Reading the interface of a nanobody on a bacterial nickel superoxide dismutase, mutation by mutation

The residue that gives this site its character is an aspartate: an acidic side chain on an exposed loop, right beside a greasy stretch of isoleucine, leucine, alanine and proline. A binder here has to deal with a negative charge and a hydrophobic patch at once. The target is a nickel superoxide dismutase from a candidate-phylum bacterium, an enzyme that disposes of superoxide. The binder is a nanobody. Every structure and every verdict below comes from computation, not from a measurement at the bench.

Target sequence: MIRIIERLIGEPRTVYAHCDIPCGIYKTQPSLTAAETVEMMTQKILALPIDGTPQEVLQARNSFVRMVMVKEEHAELCKRELLILWTDYFKPEHLKQFPDLHEKVWAATKLCSKNKREVNLDAAKELKAAVSEIADIFEKTHEAEHSH
Starting nanobody: EVQLLESGGGLVQAGDSLRLSCAASGRTSSIIVDGWFRQAPGKEREFVAAIQRIGGRTYYADSVKGRFTISRDNAKNTVYLQMNSLKPEDTAIYYCAAITTLRSISVRRPEYYDYWGQGTQVTVSS

A model of the two together, with the target as the first chain:
């Protein structure tokens, strides 16, 4: 038992040299789901009744405020999750394979800000596409690190 | 940016039907609401019908409710106004219009529409 424990402890360098733990921490799904939510809220806002009875208009105003709040929150969440990947996961060696990574992250975070300010379905679709590209880069870098 | 072109106007008798078309080109993905307005001689331009691109909700002036139907073919970027049971009072130039920026909670006022067609004449004889 002690020898088994010492072997496990005595090989921590070997175990963490394989970097199993960092691979389990970073994920792209939070940013992807947040971008999907931004598009969904944008669609729902655009489908709200614009005109109607006083009661219908009041209900639409309440729904509008709630949908804008959700869109704002998820555009911000999307930005934060992208920046976490950008600062904490991505490394200089990844830029050799993906030299436009910084441009893509910058553009995607700018699209997050645009989607906070606007009700614009094209901008929401652009955000989803931009986040998907970054998620693809993540998956390729993540697979390369574990292809042993 | 957006261009709108009406067609289908003409001379018909009271009680007849007529279908107007509005073909959109350019940045049509920016359109939020498609609308129809009309202007009779000596009168101001008045709202006829509108349709929301997302969700398909429709709006009608009281004077045309039950007789006119607005619809849209997304594949063709075309909005239709089916006009049934036409009356001499429906005689006007009909304009299609589009909202690309929502500035108000209304689809019934012409000042909120960003793009307009050239108009098509509809004449209903008694």
């Amino acid at each position: 038992m002690i020898r088994i424990i010492e072997r496990l402890i005595g090989e921590p360098r070997t175990v963490y040299a394989h970097c199993d733990i960092p691979c389990g921490i970073y994920k792209t799904q939070p940013s992807l789901t947040a971008a999907e939510t931004v598009e969904m809220m944008t669609q729902k806002i655009l489908a709200l009744p614009i005109d109607g009875t006083p009661q219908e208009v009041l209900q639409a105003r309440n729904s509008f405020v709630r949908m804008v709040m959700v869109k704002e929150e998820h555009a911000e969440l999307c930005k934060r999750e992208l920046l976490i990947l950008w600062t904490d996961y991505f490394k200089p060696e990844h830029l050799k394979q993906f030299p436009d990574l910084h441009e893509k992250v910058w553009a995607a975070t700018k699209l997050c800000s645009k989607n906070k300010r606007e009700v614009n379905l094209d901008a929401a679709k652009e955000l989803k596409a931009a986040v998907s590209e970054i998620a693809d880069i993540f998956e390729k870098t993540h697979e390369a690190e574990h292809s042993h | 940016e957006v261009q709108l072109l009406e067609s289908g106007g003409g001379l018909v008798q009271a009680g007849d039907s007529l279908r107007l078309s509005c073909a959109a080109s350019g940045r049509t993905s920016s359109i939020i609401v498609d609308g129809w307005f009309r202007q009779a001689p000596g009168k101001e331009r008045e709202f006829v019908a509108a349709i929301q691109r997302i969700g398909g909700r429709t709006y009608y002036a009281d004077s045309v409710k039950g007789r006119f139907t607005i619809s849209r073919d997304n594949a063709k970027n075309t909005v239709y106004l089916q006009m049934n049971s036409l009356k001499p009072e429906d005689t006007a130039i009909y304009y299609c219009a589009a909202i690309t920026t929502l500035r108000s909670i209304s689809v019934r006022r012409p000042e909120y529409y960003d793009y307009w067609g050239q108009g098509t004449q509809v004449t209903v004889s008694s």

Numbering simply counts along each chain, so it won't match the usual antibody schemes. The aspartate is D51 of the target, and the patch beside it runs from L46 to I50. In the starting model, the binder's CDR2 covers the patch: I54 sits on Q43, L46 and A47, R57 rests on P49, and Q52 hydrogen-bonds to the backbone of L46 and L48. Y59 hydrogen-bonds to the backbone of I50 and packs against D51. From CDR3, V107 packs on I50 and R108 forms a salt bridge with D51. In CDR1, I32 touches L46 and S29 hydrogen-bonds to D122. Each step below is compared with the parent sequence, meaning the best design so far.

1. The model suggests that I54F + Y59R, both in CDR2, leaves affinity for the target lower than before. The parent sequence stays. F54 still covers L46 and A47 but swaps Q43 for L121. R59 gains a salt bridge with D51, while R108 loses its own and Q52 drops its bond to L46. My inference is that the new charge pair largely replaces an old one, at the cost of the tyrosine's bond to I50. The two mutations can't be separated here.

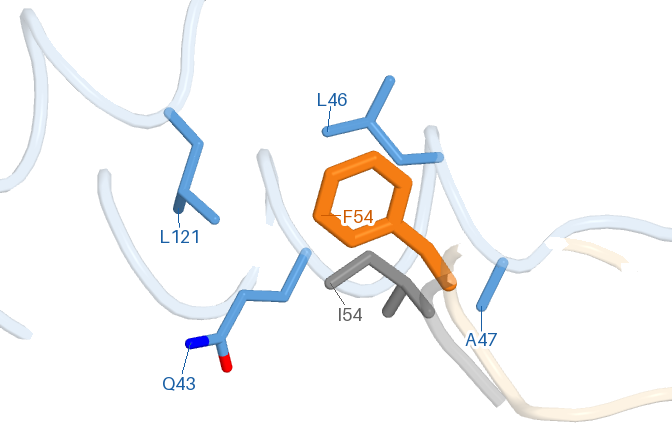
I54F with the old side chain in gray, the new one in orange and target residues Q43, L46, A47 and L121 in blue. Each close-up shows one of several predicted models, with close polar atoms joined by dashes; the discussion ignores those that don't recur across predictions.

2. Scored L102H + R108M, both in CDR3. Verdict: predicted neutral, so the parent sequence stays. L102 only grazes I50, and H102 only grazes L46. The bigger change is at 108, where methionine has no charge to offer D51 and the salt bridge disappears. Perhaps that bridge contributes little in this model, or perhaps H102 makes up for it. The pair doesn't say which.

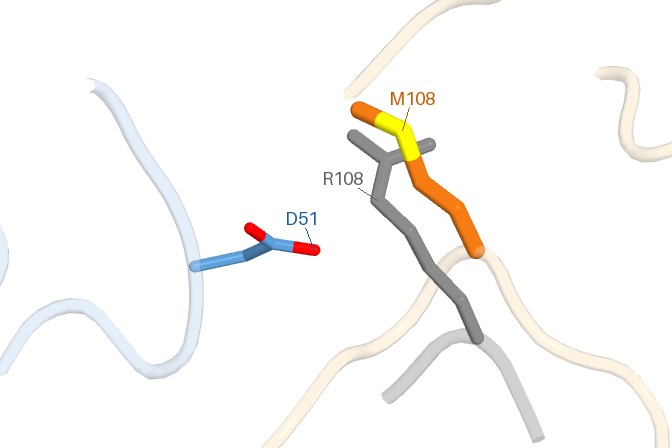
R108M beside target residue D51.

3. Interface score for Q52K (CDR2) + S106F (CDR3) against the target: likely far worse than that of the parent sequence, which stays. Q52 had been bonding to the backbone of L46 and L48 and packing on I50, with S106 lightly touching I50 and D51. With both mutations in, the model can't settle on a reliable placement, so there are no new contacts to interpret and no way to divide the blame.

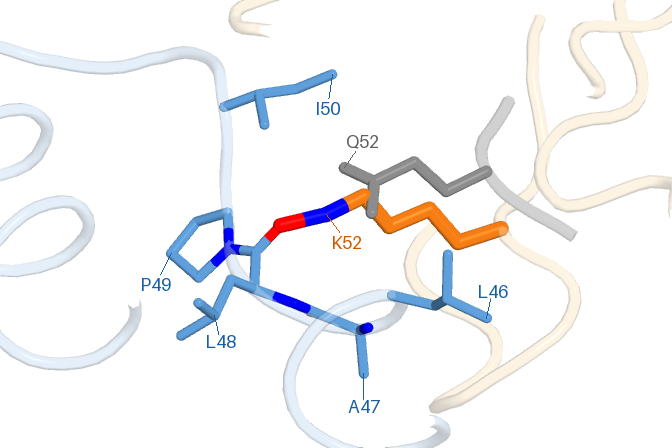
Q52K near target residues L46, A47, L48, P49 and I50.

4. The model suggests that D34T, in CDR1, leaves affinity for the target higher than before. T34 is carried forward. Neither the aspartate nor the threonine holds a steady contact with the target, so the contacts don't explain the result. One possibility is that removing a negative charge suits a site that already has acidic D51 and D122, but that is only a guess.

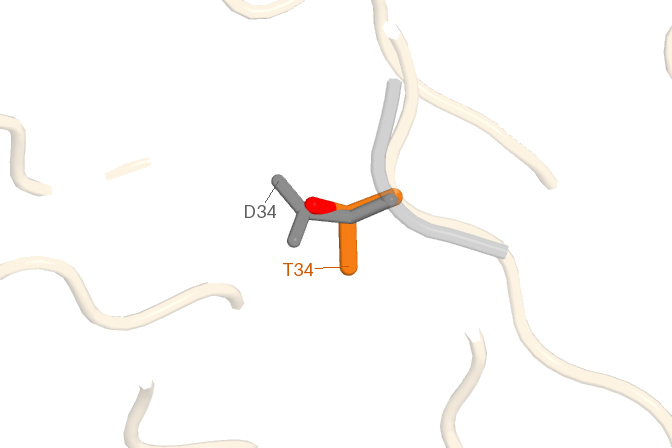
D34T, with no target residue close enough to be drawn.

5. Scored I54V (CDR2) + R103L (CDR3). Verdict: predicted gain, and both mutations are carried forward. V54 is one carbon smaller than isoleucine and still packs on Q43, L46 and A47. Position 103 has no steady contact before or after. Nearby, L102 moves its packing from I50 to V119, and I105 lets go of V57 on the target. The smaller side chain evidently still covers the patch, but the gain can't be pinned on either mutation.

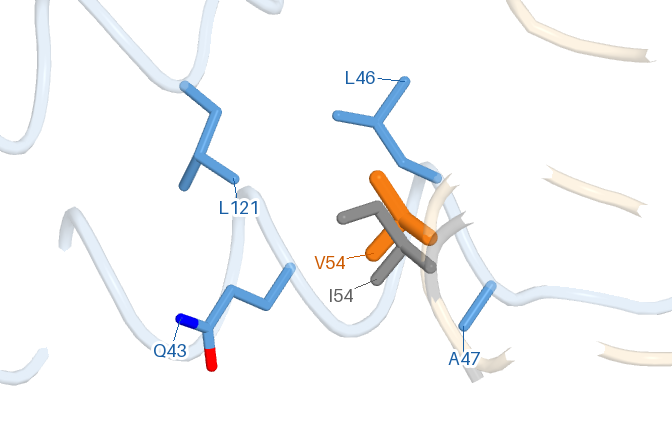
I54V near target residues Q43, L46, A47 and L121.

6. Interface score for Y59P (CDR2) + S106D (CDR3) against the target: likely far worse than that of the parent sequence, which stays. Y59 was bonded to the backbone of I50 and packed on D51; P59 only packs on I50. S106 was hydrogen-bonded to D51, and D106 merely brushes I50. An aspartate facing an aspartate should repel, and proline has no hydroxyl to bond with, so either mutation could plausibly hurt. V107 also loses its backbone hydrogen bond to D51.

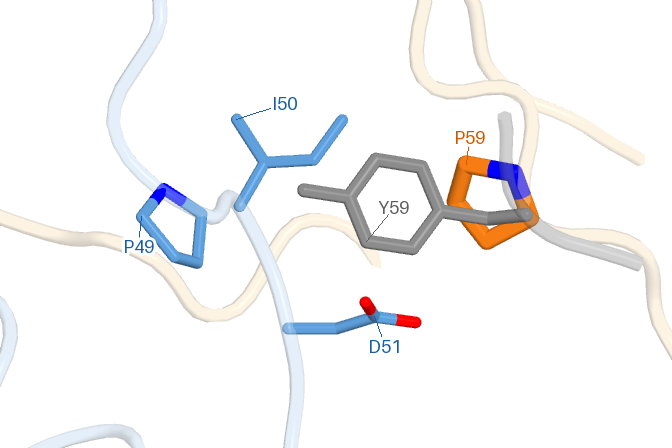
Y59P near target residues P49, I50 and D51.

7. The model suggests that I32V (CDR1) + V107Q (CDR3) leaves affinity for the target much lower than before. The parent sequence stays. I32 only grazes I50, and V32 loses even that. V107 had packed on both I50 and D51 while its backbone bonded to D51. Q107 bonds to D51 but no longer covers I50. A likely reason is that a polar side chain is a poor swap for a hydrophobic one over isoleucine, though I32V muddies the reading.

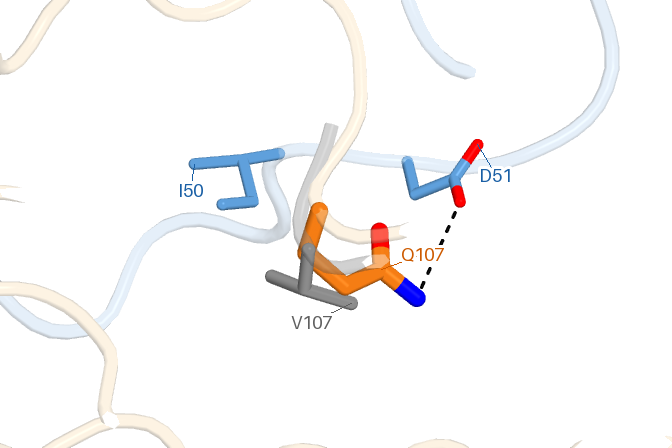
V107Q near target residues I50 and D51.

8. Scored V33A (CDR1) + D114A (CDR3). Verdict: predicted gain, and both mutations are carried forward. Position 33 lightly touches I50 with either side chain, and position 114 has no steady contact with either. The contacts therefore leave this one unexplained. D114A does remove another negative charge from the binder, as D34T did, but the pair doesn't show whether that matters.

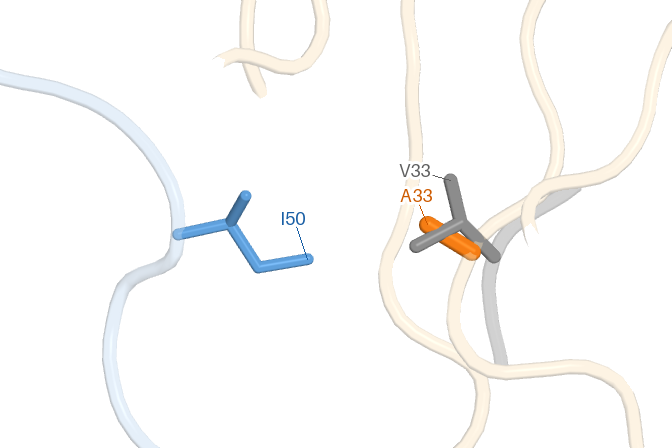
V33A near target residue I50.

9. Interface score for R53L + R57V, both in CDR2, against the target: likely worse than that of the parent sequence, which stays. R53 grazes L46, and L53 touches nothing steadily. R57 packs on P49, while the much shorter V57 only grazes A47. Q52 trades its bond to L46 for one to I50. The reach of the arginine at 57 is probably part of what goes missing, but the two mutations were made together.

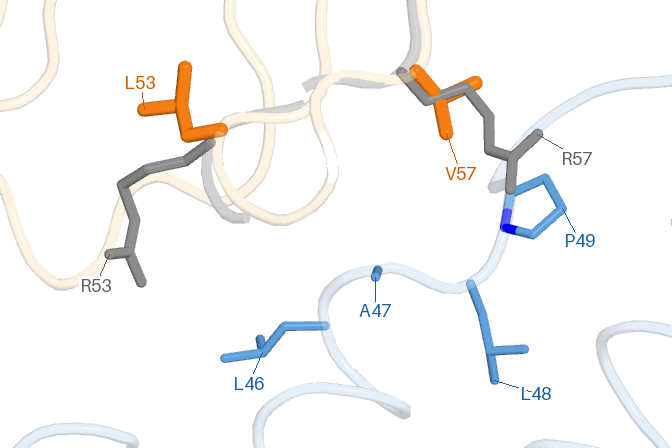
R57V and R53L near target residues L46, A47, L48 and P49.

10. The model suggests that I105F, in CDR3, leaves affinity for the target about where it was. The parent sequence stays. I105 lightly touches I50, D51 and R61. F105 concentrates on R61 and packs there. An aromatic ring can sit well against an arginine, so the new contact probably offsets the light ones given up.

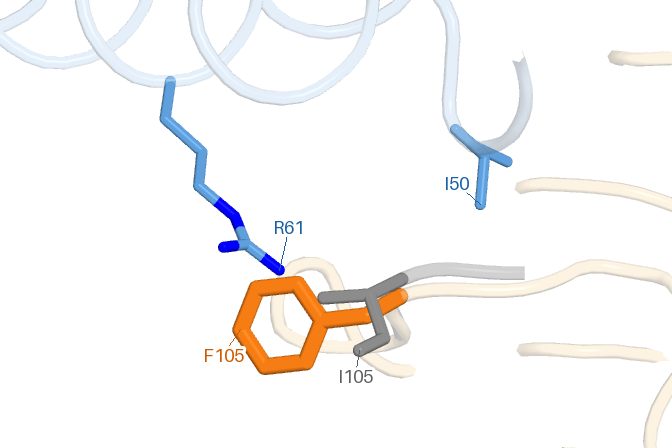
I105F near target residues I50 and R61.

11. Scored G55L (CDR2) + L103F (CDR3). Verdict: a large predicted loss, so the parent sequence stays. On paper the contacts improve: L55 packs on A47 where G55 only grazed it, and V54 packs there too. Position 103 still touches nothing steadily. The contacts don't account for the drop, which is a useful reminder that more packing isn't automatically better.

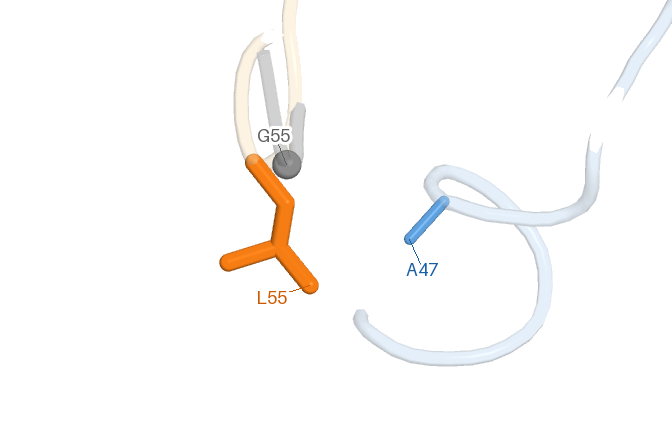
G55L near target residue A47.

12. Interface score for A33G (CDR1) + V54L (CDR2) against the target: likely far worse than that of the parent sequence, which stays. G33 loses the light touch on I50. L54 keeps L46 and picks up A47 but gives up Q43. Around them, Q52 loses its bond to L46, Y59 its bond to I50, and R108 its packing on D51. Losing those polar contacts probably outweighs the extra grease, whichever mutation is behind it.

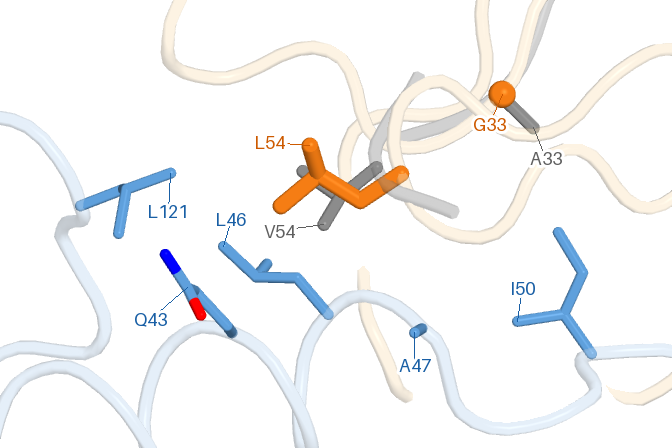
V54L and A33G near target residues Q43, L46, A47, I50 and L121.

13. The model suggests that Y59F, in CDR2, leaves affinity for the target much lower than before. The parent sequence stays. This is a clean test, because phenylalanine is tyrosine without the hydroxyl. F59 still packs on D51 but can't hydrogen-bond to the backbone of I50. New packing by I32, V54 and L102 doesn't rescue it, so the hydroxyl looks important.

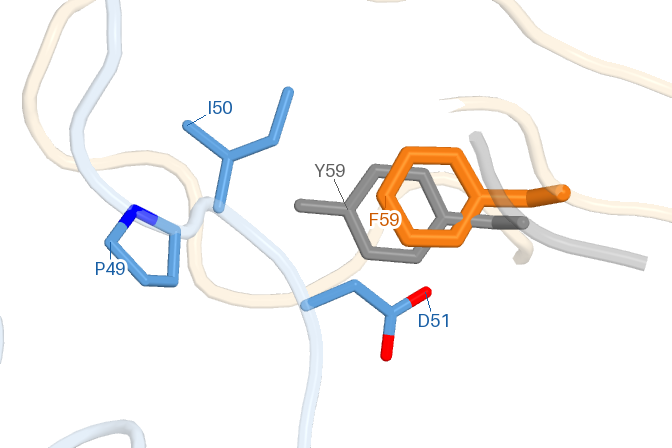
Y59F near target residues P49, I50 and D51.

14. Scored Y59K, the same CDR2 position. Verdict: a large predicted loss, so the parent sequence stays. A positive charge beside D51 sounds attractive, yet K59 only packs there, with no salt bridge in the model. The bond to the I50 backbone is gone again, and S106 loses its hydrogen bond to D51. Charge doesn't seem to replace what the tyrosine does.

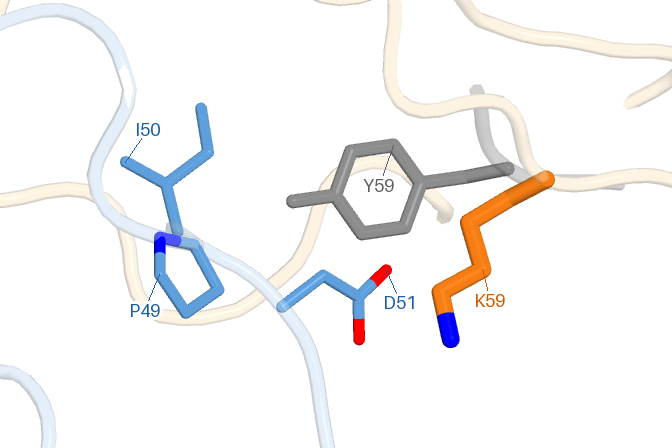
Y59K near target residues P49, I50 and D51.

15. Interface score for V107K, in CDR3, against the target: likely far worse than that of the parent sequence, which stays. K107 still packs on I50, but it no longer packs on D51, and the backbone hydrogen bond there is lost. S106 loses its bond to D51 as well. No salt bridge appears in exchange. The likely lesson is that a long charged chain disturbs a spot that a compact hydrophobic one fills well.

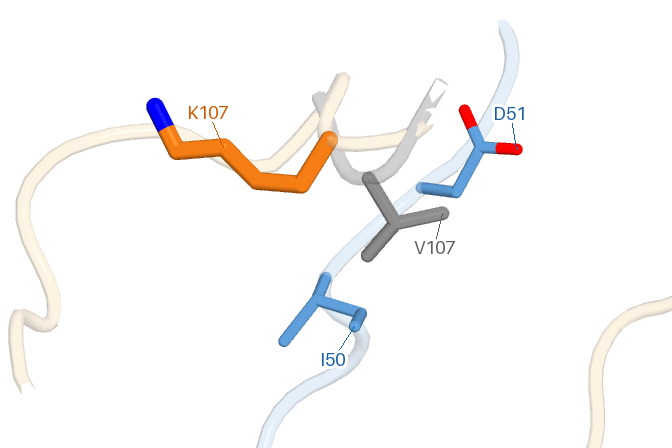
V107K near target residues I50 and D51.

16. The model suggests that Q52K + V54I, both in CDR2, leaves affinity for the target much lower than before. The parent sequence stays. Q52 had bonded to the backbone of L46 and L48, and V54 had packed on Q43 and L46. As in step 3, the model finds no placement it can trust, so the contacts can't explain the fall. Lysine at 52 is common to both steps, which makes it a suspect but not a proven cause.

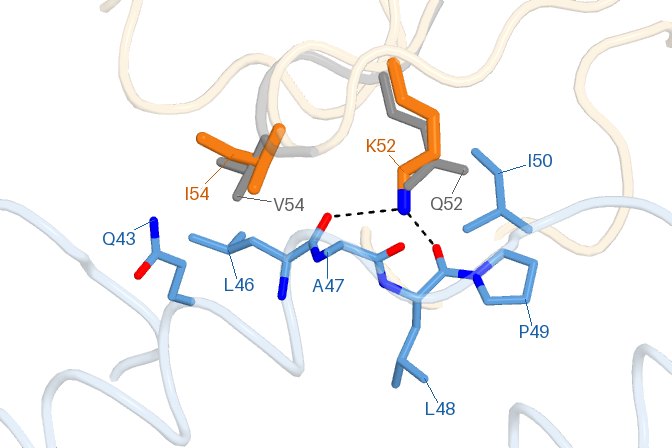
Q52K and V54I near target residues Q43, L46, A47, L48, P49 and I50.

The best design overall is the one reached in step 8, carrying D34T, I54V, R103L, V33A and D114A. It is predicted to bind far better than the start, with moderate confidence in its modelled interface.

Final nanobody: EVQLLESGGGLVQAGDSLRLSCAASGRTSSIIATGWFRQAPGKEREFVAAIQRVGGRTYYADSVKGRFTISRDNAKNTVYLQMNSLKPEDTAIYYCAAITTLLSISVRRPEYYAYWGQGTQVTVSS

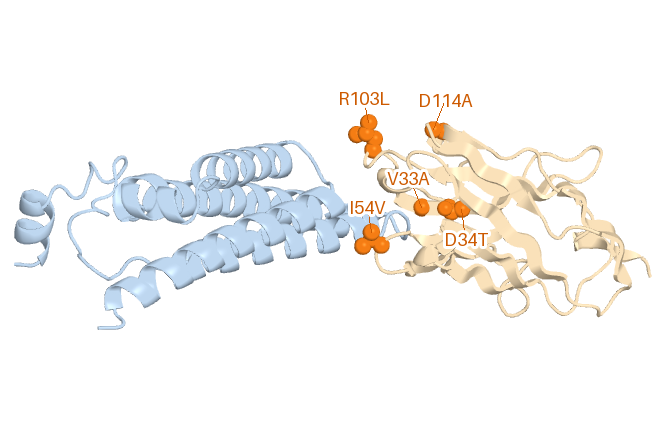
The whole final complex, with the target in pale blue, the binder in pale orange and the side chains that differ from the start as orange spheres.

So what does this target want, as far as the predictions go? They favor a tyrosine at 59 most clearly: arginine, proline, phenylalanine and lysine all fare worse there, and phenylalanine and lysine do so on their own. What the tyrosine offers is a hydroxyl for the I50 backbone plus a ring against D51. At 107 they favor a compact hydrophobic side chain; lysine fails alone, and glutamine fails alongside I32V.

Other preferences are softer because mutations came in pairs. Keep glutamine at 52 for the L46 and L48 backbone, and be wary of lysine. Keep a small aliphatic such as valine at 54, since phenylalanine, leucine and a return to isoleucine all sit in losing pairs. Keep serine at 106, where it can bond to D51, and avoid adding an acid next to that aspartate. Keep arginine at 57 over P49, and glycine at 55. Position 105 tolerates isoleucine or phenylalanine, and the salt bridge from R108 to D51 may matter less than it looks. Finally, three of the five mutations carried forward, at 34, 103 and 114, have no steady contact with the target, so don't restrict your search to residues that touch it.